# Reshaping a minibinder for a rhizobial STAS domain

## The two proteins

The target was a STAS domain-containing protein from an unclassified *Rhizobium*, possibly one domain of a longer chain. The binder was an 81-residue minibinder with four helices and a C-terminal loop.

Target sequence: MSGKAMKKLSLEKILDLNEASALHGKLMSMRGSDLAIDGSAVERCGALCIQVLMSASKTWEQEKLSFKFSNISDALVKTMQLIGVNHEMMLAKESKQ

Starting binder sequence: MTIEEIKEVVKEIVREAKNGKELAKEVFKLAEKTGHPWFAIAAAIDVLEESGSGKDDKTNKKDMKELIKFYREHGFEFILL

Backbone model:
């Protein structure tokens, strides 16, 4: 019987192009557990960091683990809207299908 | 290729491209090569948005619109896969 250990990741204030590699590495190191993402502190976010987060969300889904945003800042929403990503899909989503 | 390698190549592509058509062509070549096509496109959008890419504002905005349009047309498929 394995115990579930939910992990939490608080995103930094600046998630621009320069932060994408570190964010990706951090997410990869956290695989194997349910993950809650707190994005409330983000003041600037680029498209690459959003794509890193989306790719990670898909990886968690394929491994049948939870990948959920507990909070999403206005800065994150703005970048998501810029590139056509629906931010409602990133929030604590219900399982469908 | 790593995200860091993609980032460096994209910065060079944006700096060297003479127009938006050439920029898109080179970004797409990189995307095909890496197996991470949307990382390359997203990185290019970020480089252009910084306005410090070494190109004038008007040209950068035009090139960015082209890349964003392409991302929107195909980016959601990446999320769904």
């Amino acid at each position: 019987m394995s115990g579930k250990a939910m992990k939490k990741l608080s995103l930094e204030k600046i998630l621009d192009l320069n932060e994408a590699s570190a964010l990706h590495g951090k997410l990869m190191s956290m695989r194997g557990s349910d993950l809650a993402i707190d994005g409330s502190a983000v003041e600037r976010c680029g498209a690459l960091c959003i794509q890193v987060l989306m790719s990670a969300s898909k990886t968690w889904e394929q491994e049948k683990l939870s990948f959920k945003f507990s909070n999403i800042s206005d800065a994150l929403v703005k970048t998501m809207q810029l590139i056509g990503v629906n931010h409602e899909m990133m929030l604590a989503k219900e399982s469908k299908q | 290729m790593t995200i860091e390698e993609i980032k460096e190549v994209v910065k060079e592509i944006v700096r060297e491209a003479k127009n938006g058509k050439e920029l898109a062509k080179e970004v797409f070549k990189l995307a095909e090569k890496t197996g991470h096509p949307w990382f390359a496109i997203a990185a290019a959008i970020d480089v252009l948005e910084e306005s410090g890419s070494g190109k004038d504002d008007k040209t950068n905005k035009k090139d960015m619109k082209e890349l964003i349009k392409f991302y929107r047309e195909h980016g959601f498929e990446f999320i769904l896969l």

## The site

The binder sat across three stretches of the target: a helix from L17 to M28, a second helix running from A47 to Q62 with G46 just before it, and the segment Q81 to V85. The surface was mixed. Greasy residues such as L17, L48, M54, L82 and I83 lay among polar ones such as H24, Q51, S55 and K58.

In the starting design, binder helix 1 placed I3 on target A20, S21 and H24, and K7 on L17 and L48. Helix 3 supplied W38, F39, A42, I45 and D46, which covered the second target helix and its approach. Helix 4 added I68 on L82, Y71 on Q51 and I83, and R72 on the backbone of Q81 and L82.

The structures and the effects described here were all computed by a structure prediction model, and no experiment has confirmed them.

## Helices 1 and 3 beside L17, A47 and L48

The first mutant carried A42L, in the middle of helix 3, and was computed to be unfavorable. A42 had rested on target A47 and L48. The longer L42 kept A47, lost L48 and reached Q51 instead, while contacts made by binder I3, I45 and Y71 thinned out. A likely reason is size: the small alanine let the helix sit close, and leucine needed more room. The starting sequence remained the working design.

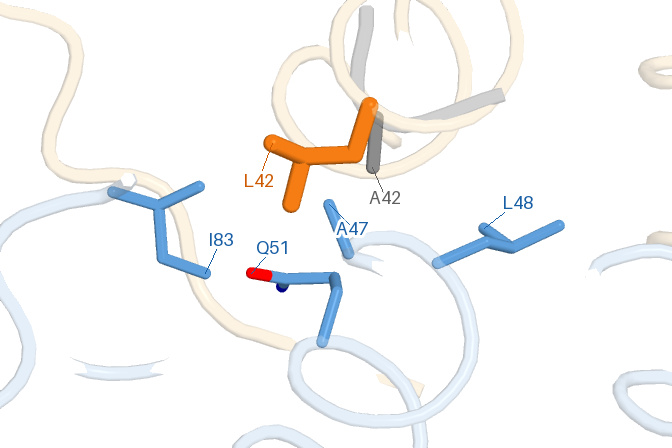
A42L, with the old side chain in gray, the new one in orange, and target residues A47, L48, Q51 and I83 in blue. These views use one predicted model apiece and draw its polar contacts as dashes; the text counts only contacts that most of the models share.

The next mutant paired K7R on helix 1 with I45G on helix 3, and the pair was expected to hurt badly. K7 had lain along target L17 and L48, and I45 had covered A47. With both changed, the model could no longer place the binder with any confidence. Arginine keeps lysine's positive charge, whereas glycine removes a greasy side chain altogether, but the mutations were made together and the blame cannot be divided. Neither was kept.

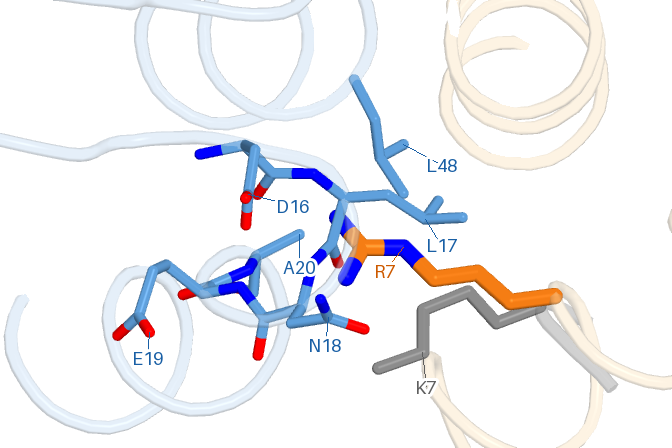
K7R laid onto the earlier pose, near target residues L17, N18, A20 and L48.

E49S, further along helix 3, was tested alone and was computed to be strongly unfavorable. E49 had made no lasting contact with the target, yet with serine there the predicted complex lost its definition. The mutation removed a negative charge, but the contacts do not show why that mattered so much. The working design kept E49.

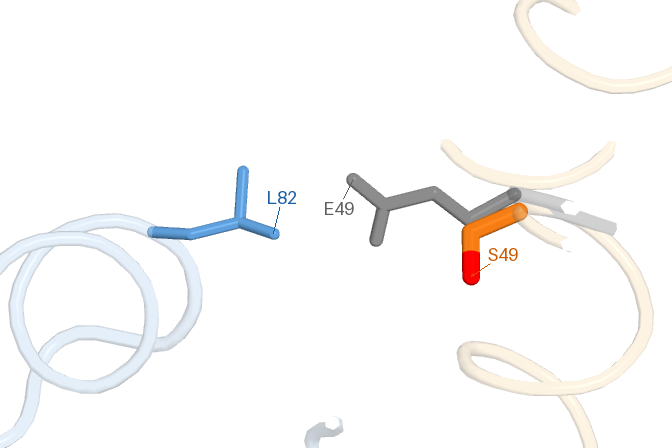
E49S laid onto the earlier pose, with target residue L82 nearby.

D46H and E49R, both on helix 3, came together in the following mutant, which was expected to hurt badly. D46 had been one of the busiest binder residues: it touched target L17, G46 and A47, and its side chain hydrogen-bonded to the backbone of A47 and L48. No reliable arrangement survived the double change. Two negative charges had been lost, which may have contributed, though this mutant could not say which position mattered more. The working design was unchanged.

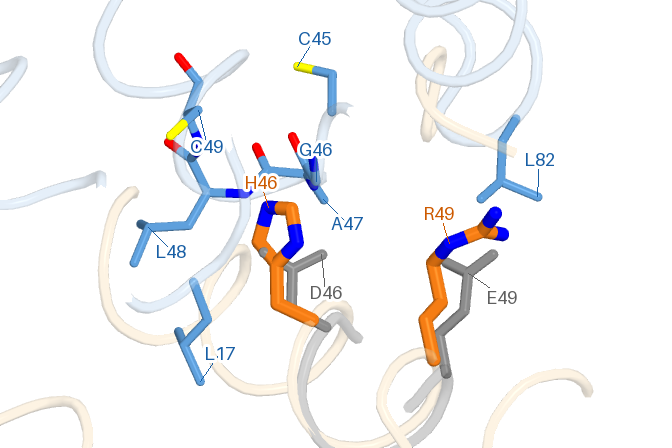
D46H and E49R laid onto the earlier pose, near target residues L17, G46, A47 and L48.

I45A on helix 3 was then combined with L81F at the very end of the C-terminal loop, and the mutant was computed to be strongly unfavorable. I45 had covered target A47, while L81 had no steady partner on the target. Alanine offers less greasy surface than isoleucine, and phenylalanine is bulkier than leucine, so either could have done the damage. The model gave no trustworthy pose to help decide, and both mutations were dropped.

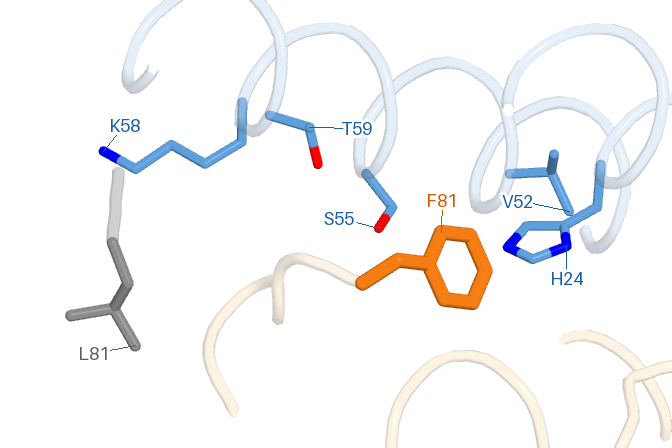
L81F laid onto the earlier pose, near target residues H24, V52, S55, K58 and T59.

K11Y on helix 1 and A42W on helix 3 made up the next mutant, which was expected to hurt badly. K11 had only grazed target L17, whereas A42 sat directly on A47 and L48. Tryptophan is far larger than alanine, so crowding at position 42 is a reasonable suspicion, in keeping with A42L. K11Y was present too, however, and the binding arrangement became uncertain. The working design retained K11 and A42.

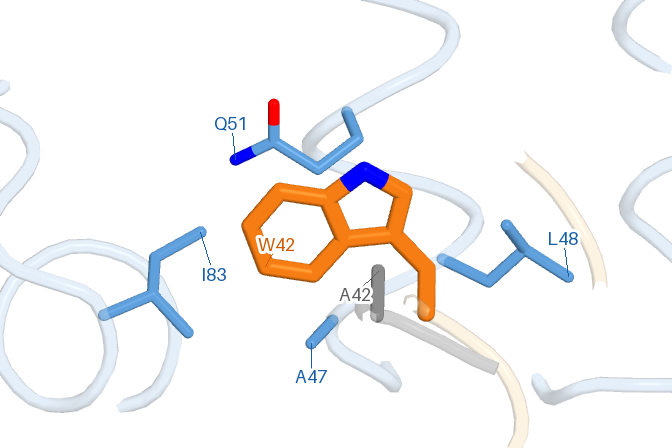
A42W beside target residues A47, L48, Q51 and I83.

D46E tested the busy aspartate by itself, and it was computed to be strongly unfavorable. Glutamate carries the same charge on a side chain one carbon longer. Even so, the contacts with target L17, G46 and A47, and the hydrogen bonds to the backbone of A47 and L48, could no longer be assigned with confidence. Since the charge was unchanged, the extra length is the likeliest culprit. D46 stayed.

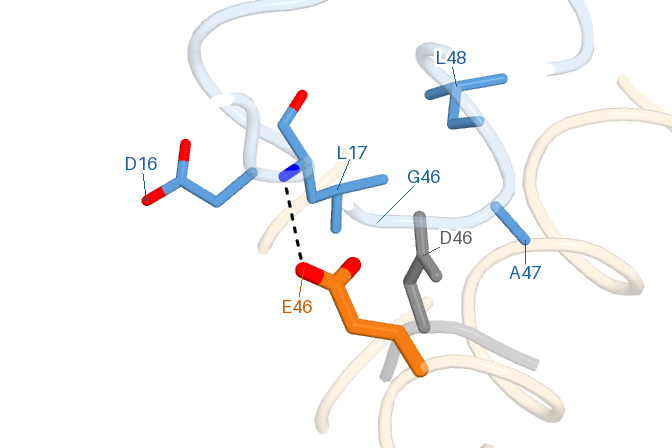
D46E laid at the target residues L17, G46, A47 and L48.

## The C-terminal loop and helix 3 near Q51 and S55

F78L, in the C-terminal loop, was computed to be favorable, and it was carried forward into the working design. F78 had made only light contact with target Q51 and S55, and L78 made no lasting contact at all. Elsewhere, binder F39 now reached H24 and R72 reached G84. Perhaps the large aromatic ring earned too little at this spot to justify its bulk.

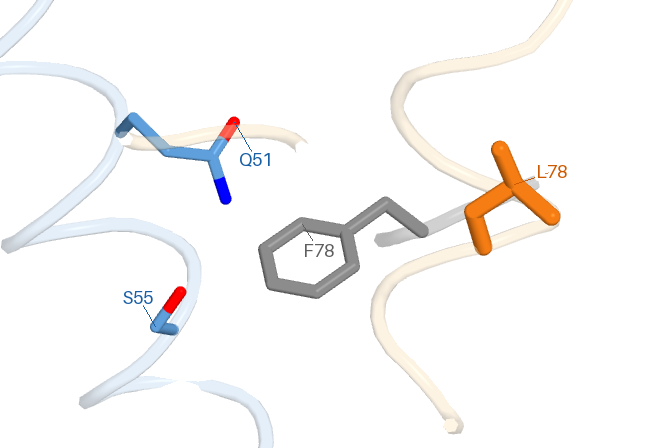
F78L near target residues Q51 and S55.

W38G, near the start of helix 3, was expected to help, and it too joined the working design. W38 had leaned on a single target residue, Q51, and G38 still brushed it. Binder E4 gained a hydrogen bond to target S21, while I3 let go of A20 and S21, and F39 let go of H24. Tryptophan's bulk seems to have been poorly used here, although the mixed gains and losses do not fully account for the improvement.

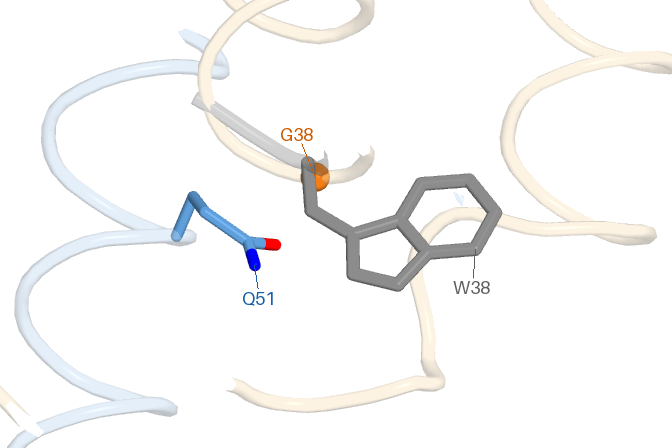
W38G beside target residue Q51.

F76E, in the C-terminal loop, was computed to be roughly neutral. F76 had rested on target M54, G84 and V85, and the charged E76 held none of them steadily. Losing an aromatic contact with two greasy residues might have been expected to cost something, and the contacts do not explain why it did not. With no clear gain, F76 remained in the working design.

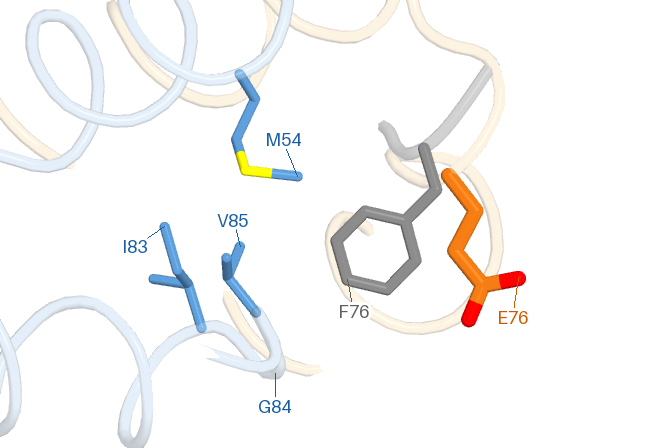
F76E near target residues M54, I83, G84 and V85.

F39I, on helix 3, was likewise expected to make little difference. F39 had spread over target L48, Q51 and S55, while the smaller I39 kept only L48. Both side chains are greasy, which may be why the exchange was tolerated despite the narrower reach. The working design kept phenylalanine.

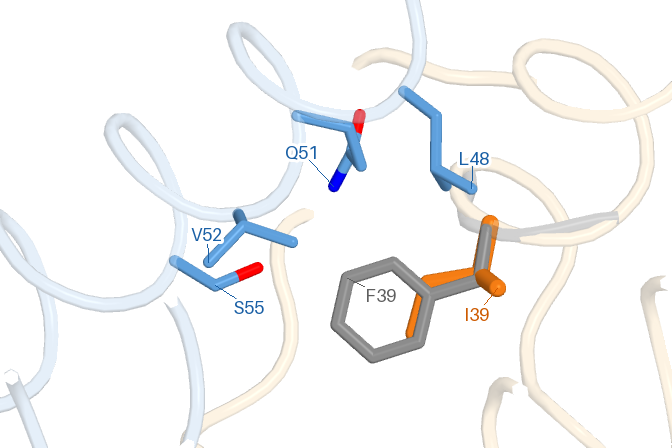
F39I near target residues L48, Q51, V52 and S55.

F28L, on helix 2, was paired with L78D, a second change at the loop position already altered by F78L. The pair was computed to be favorable, and both mutations entered the working design. Position 28 had no steady target contact before or after. L78 had lain on target M54 and K58; D78 gave those up, and its backbone hydrogen-bonded to S55. Binder A43 moved onto L48 and I79 onto K58, while F39 left L48. Aspartate's polarity may suit this partly polar patch, but the mutant does not separate its effect from that of F28L.

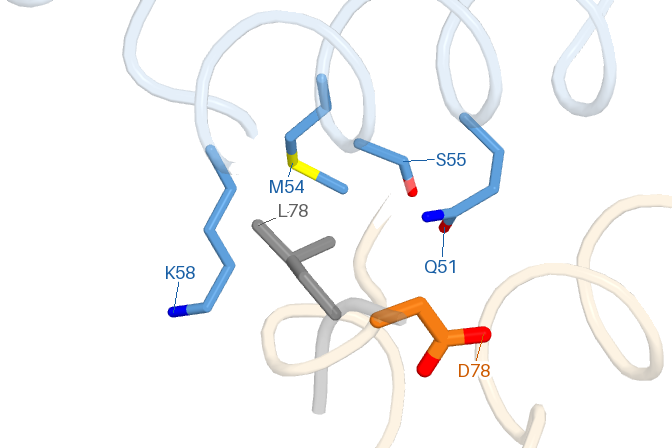
L78D near target residues Q51, M54, S55 and K58.

F39S returned to helix 3 and was expected to hurt. In the updated working design, F39 covered target Q51, V52 and S55. The small, polar S39 only skimmed L48 and Q51, and binder A43 lost L48. New contacts from L80 to V52, and from L81 to H24 and M28, did not make up the difference. Losing the greasy side chain is the probable reason, since isoleucine had been tolerated at the same position. F39 was kept.

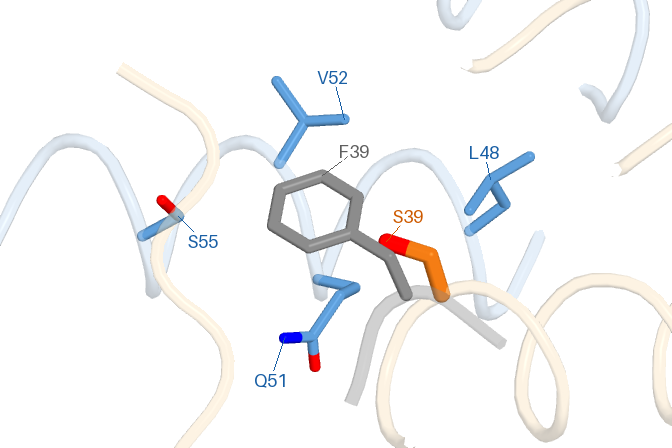
F39S near target residues L48, Q51, V52 and S55.

## Helix 4, F39 and the last residues

Y71I, on helix 4, was computed to be strongly unfavorable. Y71 had hydrogen-bonded to target Q51 while lying against Q51 and I83. I71 held no steady contact, and its side chain cannot form a hydrogen bond, which probably explains much of the loss. Nearby support weakened as well: binder R72 and F76 both left G84, and I79 left K58. The working design kept tyrosine.

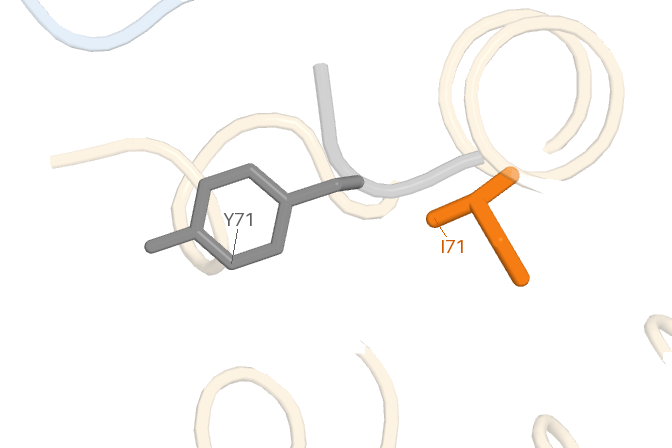
Y71I, with the old binder laid onto the new pose and no target residue close enough to be drawn.

F39I was tried again, now in the background containing L28 and D78, and was once more expected to change little. F39 had touched target Q51, V52 and S55; I39 touched L48 and Q51. Binder R72 lost its hydrogen bond to the backbone of Q81, yet the overall prediction hardly moved. As before, one greasy side chain seems to have substituted adequately for another. Phenylalanine stayed in the working design.

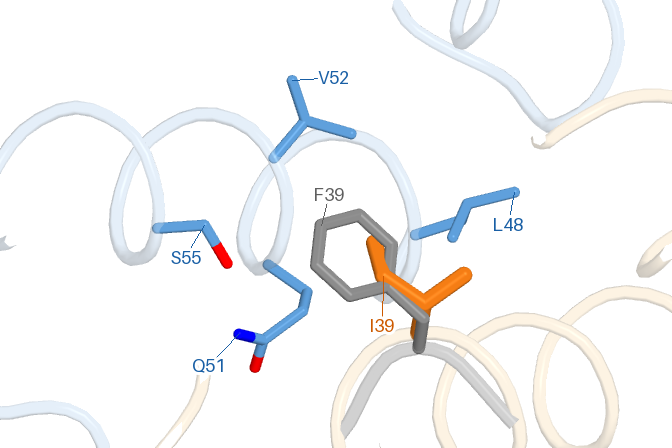
F39I in the later background, near target residues L48, Q51, V52 and S55.

L80Y, in the C-terminal loop, was computed to be unfavorable. L80 had nestled among target H24, M28, A56 and T59, with its backbone hydrogen-bonded to T59. Y80 lost that packing, and its backbone bonded to H24 and S55 instead. Tyrosine is larger and more polar than leucine, so it probably fitted the same space less well. L80 was retained.

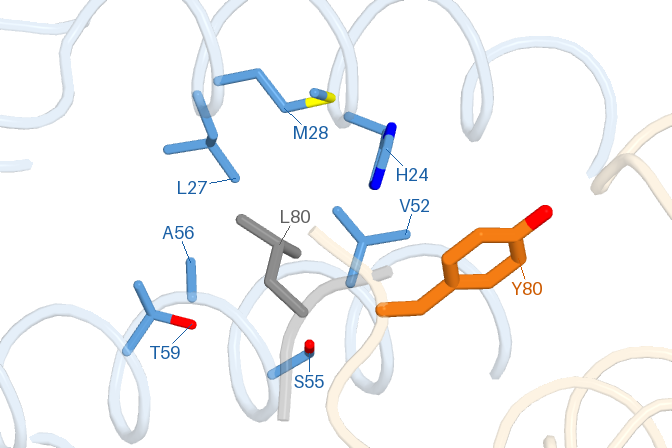
L80Y near target residues H24, M28, S55, A56 and T59.

M64K and R72K, both on helix 4, formed the next mutant, which was expected to hurt badly. M64 had no steady target contact. R72 was well engaged: its side chain hydrogen-bonded to the backbone of Q81 and L82 and lay against I83 and G84. Lysine preserves the positive charge but has fewer groups able to hydrogen-bond, which makes R72K a plausible cause. M64K was never tested apart from it, though, and the predicted pose was unreliable. Neither mutation was adopted.

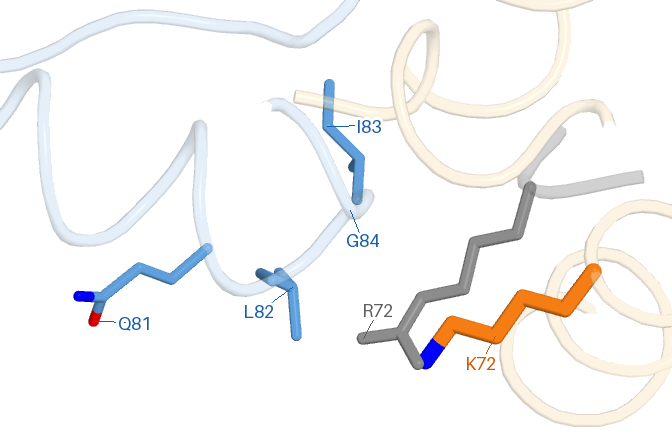
R72K laid onto the earlier pose, near target residues Q81, L82, I83 and G84.

## The finished design

The best design was therefore the one carrying F28L, W38G and F78D, the last reached by way of leucine. It was computed to be far more favorable than the start, with a confidently predicted interface.

Final binder sequence: MTIEEIKEVVKEIVREAKNGKELAKEVLKLAEKTGHPGFAIAAAIDVLEESGSGKDDKTNKKDMKELIKFYREHGFEDILL

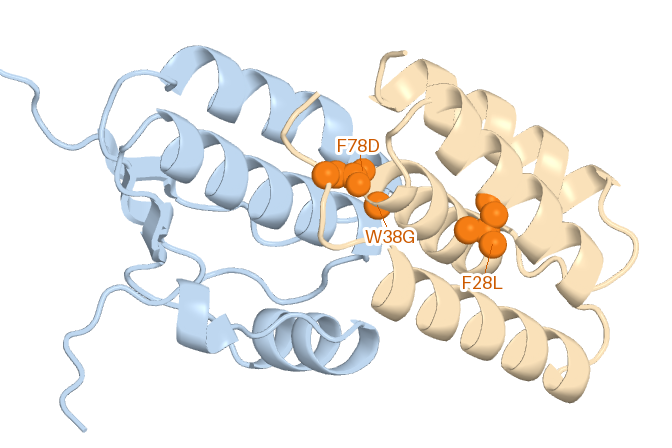
The whole final complex, with the target in pale blue, the binder in pale orange, and the side chains that differ from the start as orange spheres.

## What this target wants from a binder

The predictions favor a compact helix 3 against L17, A47 and L48. Position 42 should stay small: leucine hurt alone, and tryptophan hurt in company with K11Y. Position 46 wants a short acid that can reach the backbone of A47 and L48, as even glutamate was too much. E49 is worth keeping, though its role remains unexplained.

Around Q51, position 39 needs a greasy side chain, with phenylalanine and isoleucine about equal and serine worse. Position 71 wants tyrosine, which combines a hydrogen bond to Q51 with contact to I83. Leucine at position 80 suits the space between H24, M28, A56 and T59 better than tyrosine does.

Large aromatics are best avoided where they find little to touch: glycine improved on tryptophan at 38, and leucine on phenylalanine at 78. Aspartate at 78 looks better still, but it arrived with F28L. Position 76 tolerated either phenylalanine or glutamate.

K7, I45 and R72 all contact the target in the final model and are sensible to preserve. Their mutations failed only in combination with others, so the need for each remains likely rather than shown.